# Fitting a nanobody to glycine cleavage system H protein

A charged protein surface attracts water, and a binder must replace the interactions it displaces. The site considered here, on bacterial glycine cleavage system H protein, mixes lysines and acidic residues with nonpolar side chains across helices and loops. The problem is to satisfy its polar groups while matching its shape.

Target sequence: MTNKVIKNLYYTKSDEWLKVEDDMGTVGITDYAQDQLGDIVYLEKIKKGKKLKQGEALTTIESVKAVSDVNTPVSGEVIEVNEKVMEDTSIINKEPYGEGWIAKINIDNKDELKKLMNNQEYSEYRKE

Starting nanobody sequence: EVQLVESGGGLVQAGGSLRLSCVASGIILSEHRIAWYRQPPGNERDWVATIFEDEIYYADSVKGRFTVSRDNAKNTLYLQMNSLEPEDTATYYCWDQVTNIWGQGTLVTVSS

Predicted complex (target, then binder):
Amino acid sequence: MTNKVIKNLYYTKSDEWLKVEDDMGTVGITDYAQDQLGDIVYLEKIKKGKKLKQGEALTTIESVKAVSDVNTPVSGEVIEVNEKVMEDTSIINKEPYGEGWIAKINIDNKDELKKLMNNQEYSEYRKE
Amino acid sequence: EVQLVESGGGLVQAGGSLRLSCVASGIILSEHRIAWYRQPPGNERDWVATIFEDEIYYADSVKGRFTVSRDNAKNTLYLQMNSLEPEDTATYYCWDQVTNIWGQGTLVTVSS
């Protein structure tokens, strides 16, 4: 079974994606992650202005099956939170790469991108 | 400044082998995520392989035939290409993900 993996995004081993536009990074979870979690029912509120180090929990996501952290792909400051997703978490299941984005980060250090995978590397990583 | 220089391309018959080199200056290759890409004539650049620390990933189309290695003393990345096919004909580039710098490319032509 092959989940969608989108070209031109960066991916983490804990199943987050990052879209980089200049110094801004948009963060969400992958199609694989939402598929594994099942129906998402709760997302812990994220404070605008929160500062994170690469790999720290941005928020916690809860589904009918499990509770999991959503880890930030990069160090930075939260500059925007997707309020639609906070009100309707099912958007994450329906459009994990589209309207299901979770937060936008002002990226501290682009050197950290060296630890992230491209779409094809992520597909290879998840072939098990 | 950061510079990546590919070499080793050329004309080879199907079934043959070539080794490409990517020599870096301005960065320490072992500390960066470096990838090989290729651009077939008239097409977009396609990902071939990536090396970062102990991790190496290959595109399905080259797995088992291509091998990436790194010589840290020479700050050089290699792509060993075996069992070459006409479909492997392309300009091959190395790319540093951290700096977003590309090399100039080296042309590989595989004839039948």

All structures and changes in binding described here come from computation, not measurement. Numbering is sequential along each chain. Every substitution is in the nanobody, and each mutant is built from, and compared with, the best design so far.

## 1. Mutant R33Y

R33Y, in CDR1, is predicted to be deleterious. The original Arg33 forms a salt bridge with target Glu121, hydrogen-bonds to the backbone at Lys114 and Leu116, and lies against Met117. Tyrosine lacks its charge and array of hydrogen-bond donors, a plausible cause, although the mutant cannot be placed reliably on the target.

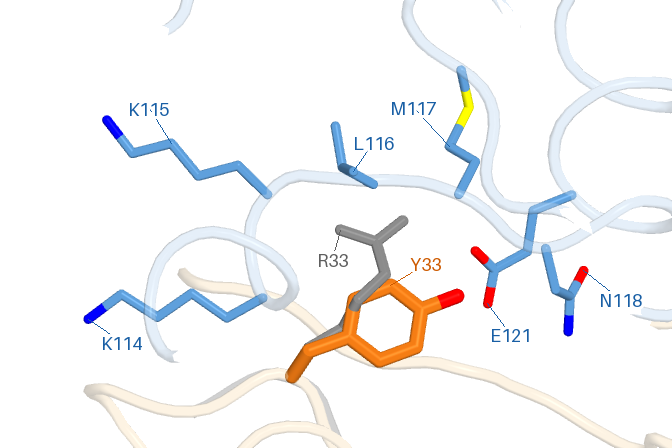
R33Y overlaid on the earlier design's pose near Lys114, Leu116 and Glu121, with the old side chain gray, the new one orange and target residues blue. Dashes in these pictures mark polar contacts in a single prediction; the discussion ignores those that don't recur across predictions.

## 2. Mutant R33S, A59E, V98Y

Together, R33S, A59E and V98Y are computed to be unfavorable. Serine removes the arginine's charge, while tyrosine enlarges CDR3 Val98, which touches target Asp111 and Lys114. Ala59, in CDR2, has no lasting target contact. The new binding geometry is uncertain, and the effects cannot be separated.

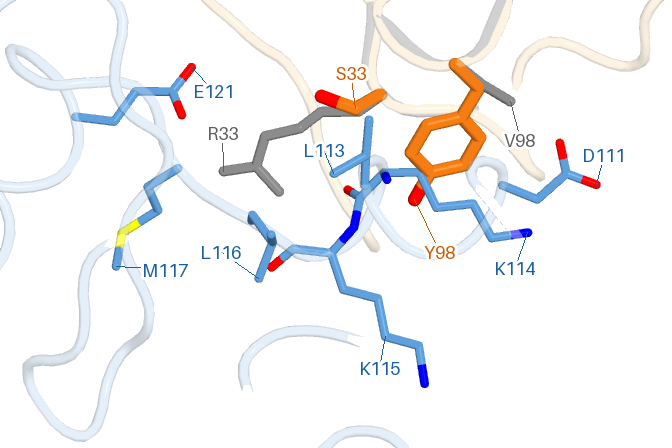
R33S and V98Y overlaid on the earlier pose, near Asp111, Lys114 and Glu121.

## 3. Mutant T50I

The CDR2 substitution T50I is predicted to be deleterious. Thr50 rests against target Glu121 and hydrogen-bonds to it. No dependable pose emerges for the mutant, but isoleucine has no hydroxyl and would probably leave the carboxylate less well satisfied.

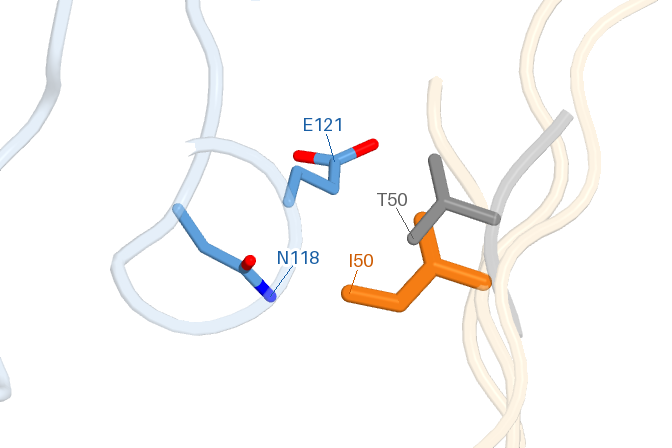
T50I beside target Asn118 and Glu121.

## 4. Mutant T50Y

T50Y is also computed to be unfavorable, again without a trustworthy pose. Tyrosine has a hydroxyl, but carries it much farther from the backbone than threonine does. The bond to target Glu121 may therefore need a short side chain.

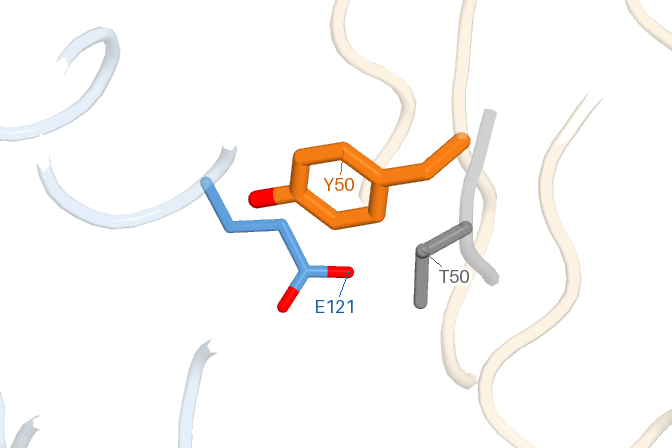
T50Y beside target Glu121.

## 5. Mutant R33W

The prediction for R33W is deleterious. Tryptophan's rigid, neutral ring seems a poor replacement for an arginine that reaches both the target backbone and Glu121, though the mutant's own contacts remain unresolved. The starting sequence is still the best design so far.

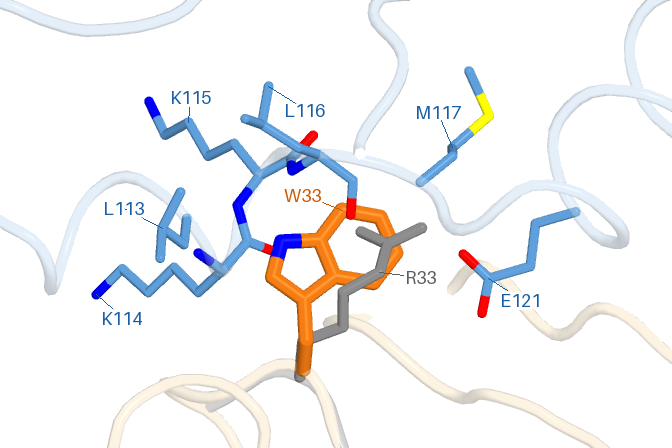
R33W overlaid on the earlier pose, near Lys114, Leu116 and Glu121.

## 6. Mutant H32S

H32S, in CDR1, is predicted to be beneficial and is carried forward. Neither histidine nor serine touches the target consistently. Meanwhile, nanobody Arg33 loses its packing against target Leu116, and Gln97 its hydrogen bond to that residue's backbone. The contacts do not explain the gain.

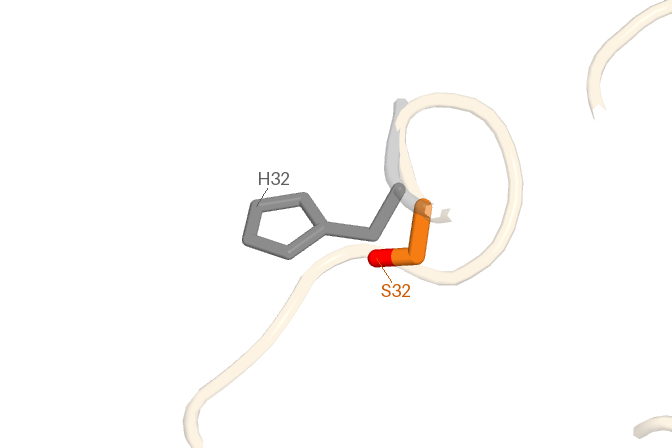
H32S, with no target residue near enough to draw.

## 7. Mutant V98L

V98L is computed to be strongly favorable and joins the best design so far. Val98 at this stage touches target Lys114, whereas leucine lies against Asp111. Its longer nonpolar side chain may fit the surface better, although this exchange alone hardly accounts for so large an effect.

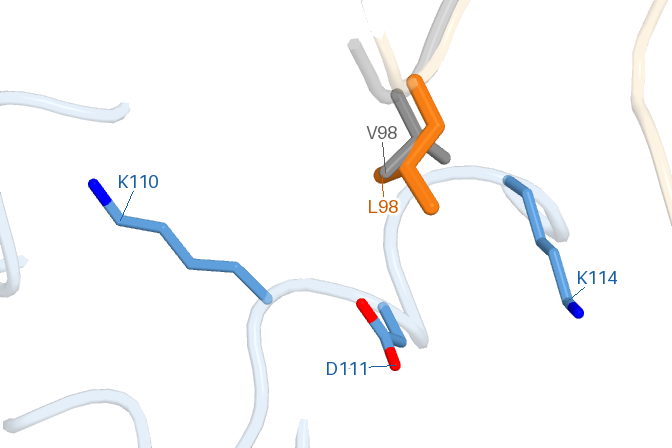
V98L near target Lys110, Asp111 and Lys114.

## 8. Mutant Y57W

Y57W, in CDR2, is predicted to be severely deleterious. Tyr57 nestles against target Met117, Glu121, Glu124 and Tyr125. The larger indole may be too bulky for this patch, a tentative inference because the mutant's position is uncertain.

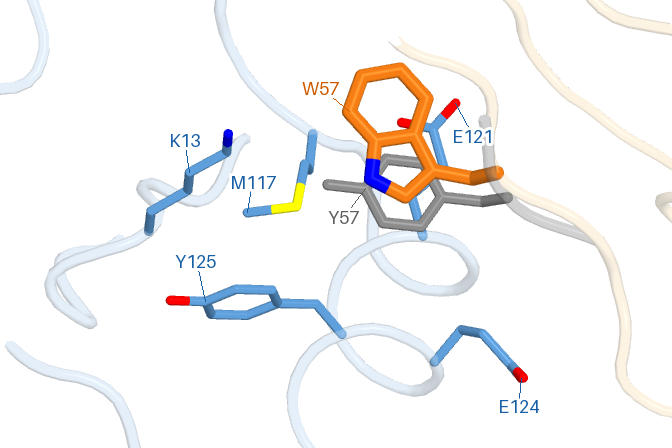
Y57W near target Met117, Glu121, Glu124 and Tyr125.

## 9. Mutant R33H, Y57N, L98G

The combination of R33H, Y57N and L98G is computed to be highly unfavorable. It shortens the side chains facing target Glu121 and Tyr125 and deletes the one touching Asp111. No reliable complex results, and any of these changes could contribute.

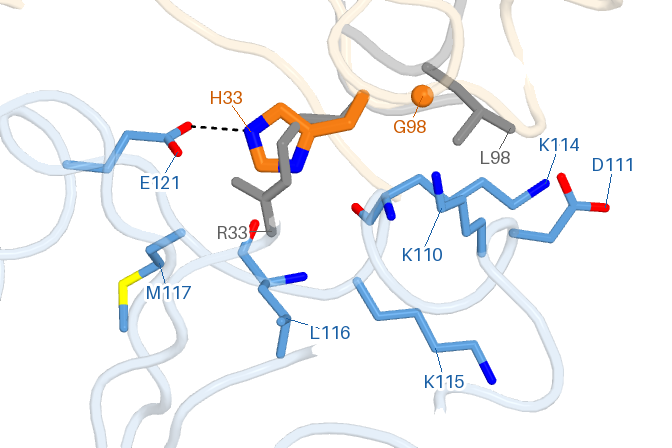
R33H and L98G near target Asp111, Lys114 and Glu121.

## 10. Mutant F52Y, Y58H, L98N

F52Y, Y58H and L98N are jointly predicted to be deleterious. In CDR2, Tyr52 preserves phenylalanine's contact with target Lys114 and Lys115, and position 58 only grazes Glu124 before and after. Polar Asn98 keeps little of leucine's contact with Asp111, a possible cause that this mutant does not isolate.

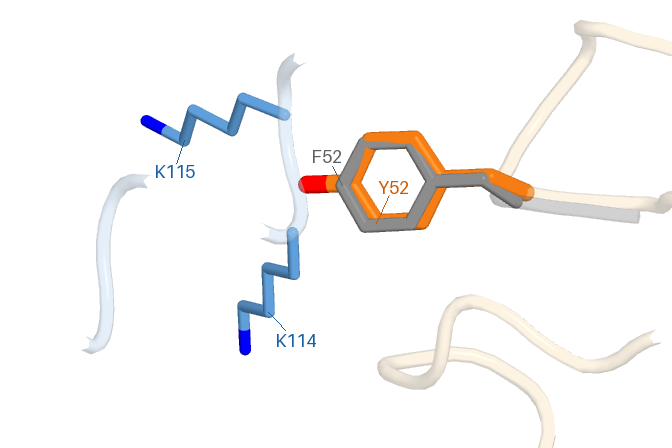
F52Y beside target Lys114 and Lys115.

## 11. Mutant E31D, Y57M, W95G

E31D, Y57M and W95G together are computed to be favorable, and all are kept. In CDR1, Asp31 trades a backbone hydrogen bond to target Lys114 for a salt bridge, despite approaching the like-charged Asp111. Flexible Met57 covers the same patch as tyrosine. Position 95, in CDR3, makes no persistent target contact either way.

The wider interface also shifts. Framework Tyr37 gains a hydrogen bond to target Asn118, and Trp47 a backbone hydrogen bond to Gln120. Leu98 leaves Asp111 and now meets Asn8, Tyr10 and Asn118. No single substitution can be credited.

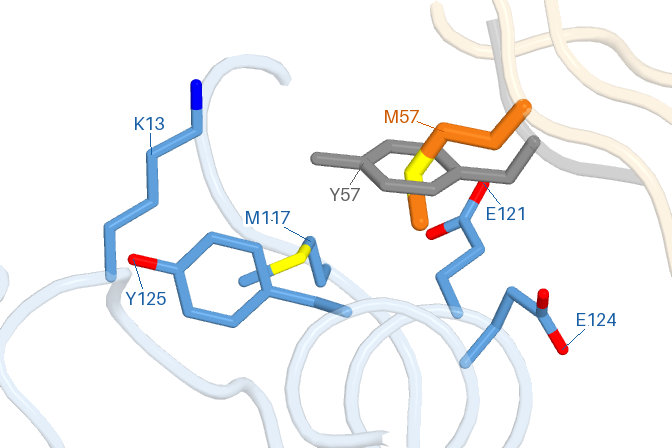
Y57M near target Met117, Glu121, Glu124 and Tyr125.

## 12. Mutant Q97G

Q97G, in CDR3, is predicted to be deleterious. Gln97 now hydrogen-bonds to target Asn119 and Gln120, whereas glycine maintains no contact. Losing an amide that can both donate and accept hydrogen bonds probably explains the cost.

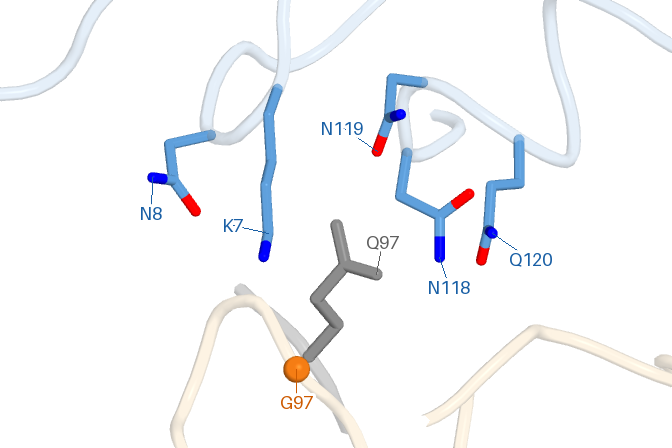
Q97G near target Asn118, Asn119 and Gln120.

## 13. Mutant R33N, T50S, L98F

Combining R33N, T50S and L98F is computed to be very unfavorable. Asn33 keeps the hydrogen bonds to the target backbone but loses the Glu121 salt bridge. Ser50 still bonds to Glu121, and Phe98 adds target Leu9 to leucine's contacts. The lost charge is a suspect, but the substitutions are confounded.

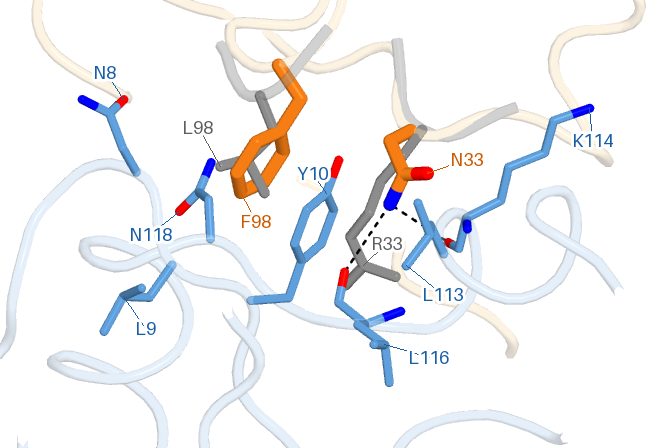
L98F and R33N near target Leu9, Tyr10, Lys114 and Leu116.

## 14. Mutant F52W

F52W is predicted to be neutral and is not adopted. Phe52 lies against target Lys114 and Lys115; tryptophan keeps Lys115, reaches Met117 and Glu121, and hydrogen-bonds to the Lys114 backbone. However, nanobody Arg33 loses its own bond to that backbone, and Glu53 its salt bridge with Lys115. Gains and losses appear to cancel.

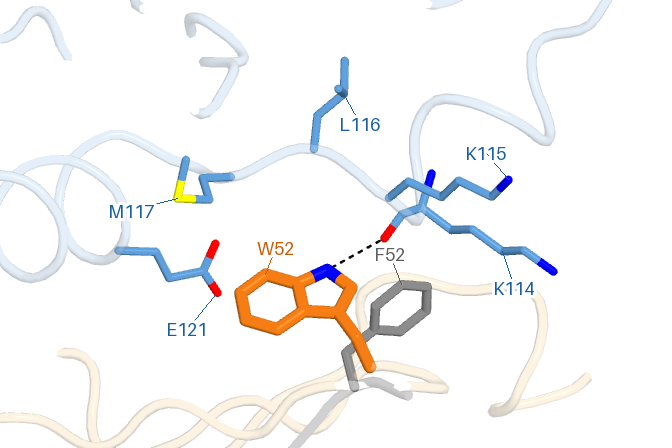
F52W near target Lys114, Lys115, Met117 and Glu121.

## 15. Mutant R33K

Though chemically conservative, R33K is predicted to be strongly deleterious. Lysine retains the salt bridge to target Glu121 and the bond to the Leu116 backbone, but not the bond to the Lys114 backbone or the Met117 contact. Nanobody Asp31 also loses its salt bridge. Charge alone seems insufficient: arginine's branched guanidinium can engage more partners at once.

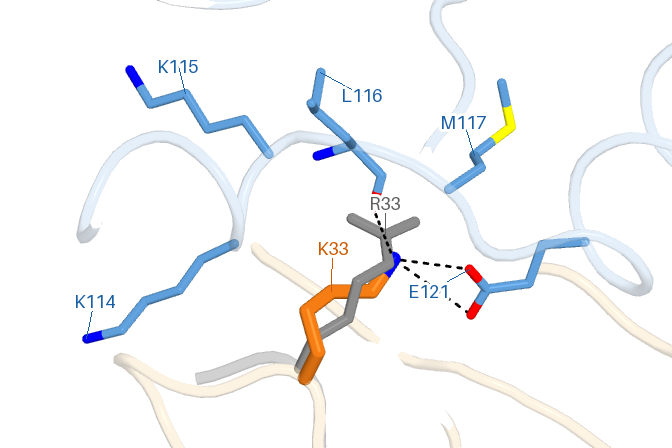
R33K near target Lys114, Leu116, Met117 and Glu121.

## 16. Mutant L98A

L98A is computed to be markedly unfavorable. Leucine spans target Asn8, Tyr10 and Asn118, while alanine reaches only Tyr10. Together with the earlier valine comparison, this suggests that the position needs leucine's reach.

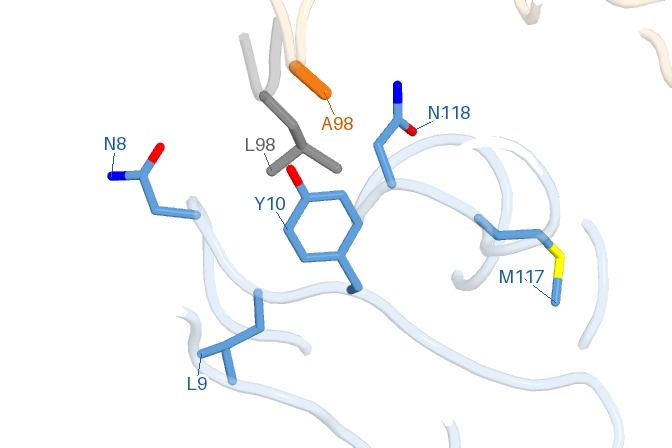
L98A near target Asn8, Tyr10 and Asn118.

## 17. Mutant R33N

On its own, R33N is predicted to be deleterious. The hydrogen bonds to the target backbone survive, but the Glu121 salt bridge disappears, and nanobody Phe52 exchanges Lys114 and Lys115 for Glu121. Hydrogen bonding alone thus seems insufficient too. The penalty is smaller than in mutant 13, suggesting that T50S, L98F or both add a cost there.

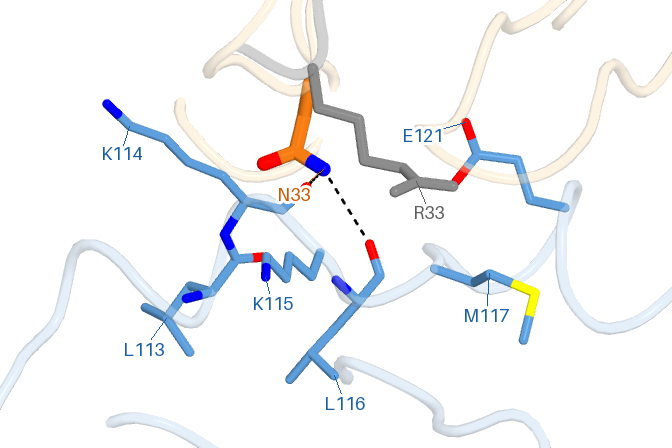
R33N near target Lys114, Leu116 and Glu121.

## 18. Mutant T99I

For T99I, in CDR3, the predicted effect is neutral, and threonine stays. Both side chains merely brush target Tyr10, so the hydroxyl probably matters little here.

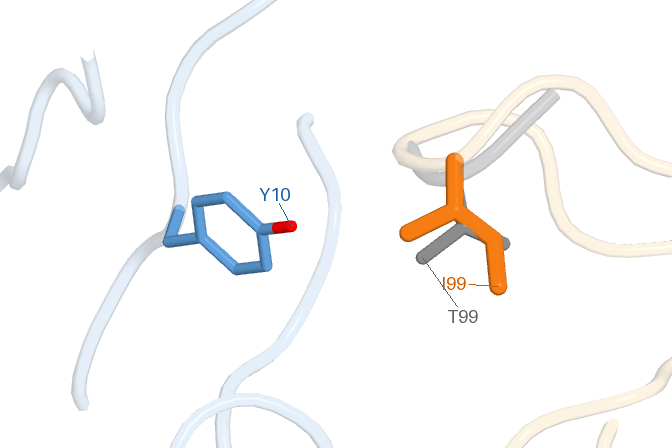
T99I beside target Tyr10.

## What the predictions favor

The best design overall is mutant 11, carrying E31D, H32S, Y57M, W95G and V98L. It is predicted to bind far better than the starting nanobody, and its interface is modelled with confidence.

Final nanobody sequence: EVQLVESGGGLVQAGGSLRLSCVASGIILSDSRIAWYRQPPGNERDWVATIFEDEIMYADSVKGRFTVSRDNAKNTLYLQMNSLEPEDTATYYCGDQLTNIWGQGTLVTVSS

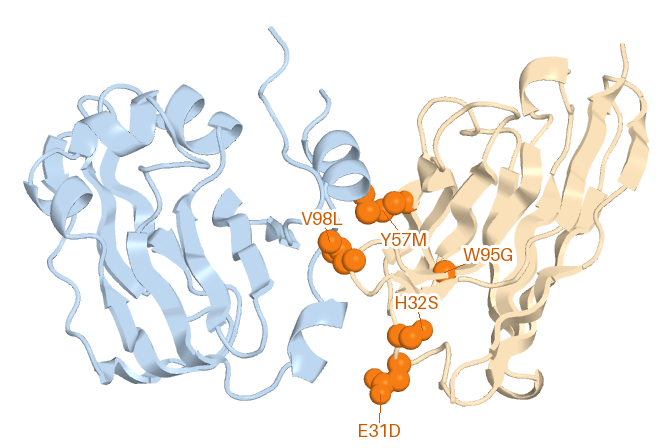
The final complex, with the target pale blue, the nanobody pale orange and the substituted side chains as orange spheres.

The predictions favor a polar core around target Glu121 and the backbone at Lys114 and Leu116. Nanobody position 33 calls for arginine, which serves them all, and position 50 for a short hydroxyl-bearing side chain, with threonine the supported choice. Gln97 supplies an amide for target Asn119 and Gln120.

Around this core, fit appears to matter more than bulk. Leucine is favored at nanobody position 98. Methionine or tyrosine can cover target Met117 and Tyr125 from position 57, and phenylalanine or tryptophan serves at 52. At the rim, the model pairs nanobody Asp31, Glu53, Glu55 and Asp60 with target lysines, and Lys63 with Glu124, although these pairs are not tested individually.

The predictions argue against replacing Arg33, even with lysine, placing isoleucine or tyrosine at 50 or tryptophan at 57, and trimming the side chains at 97 or 98.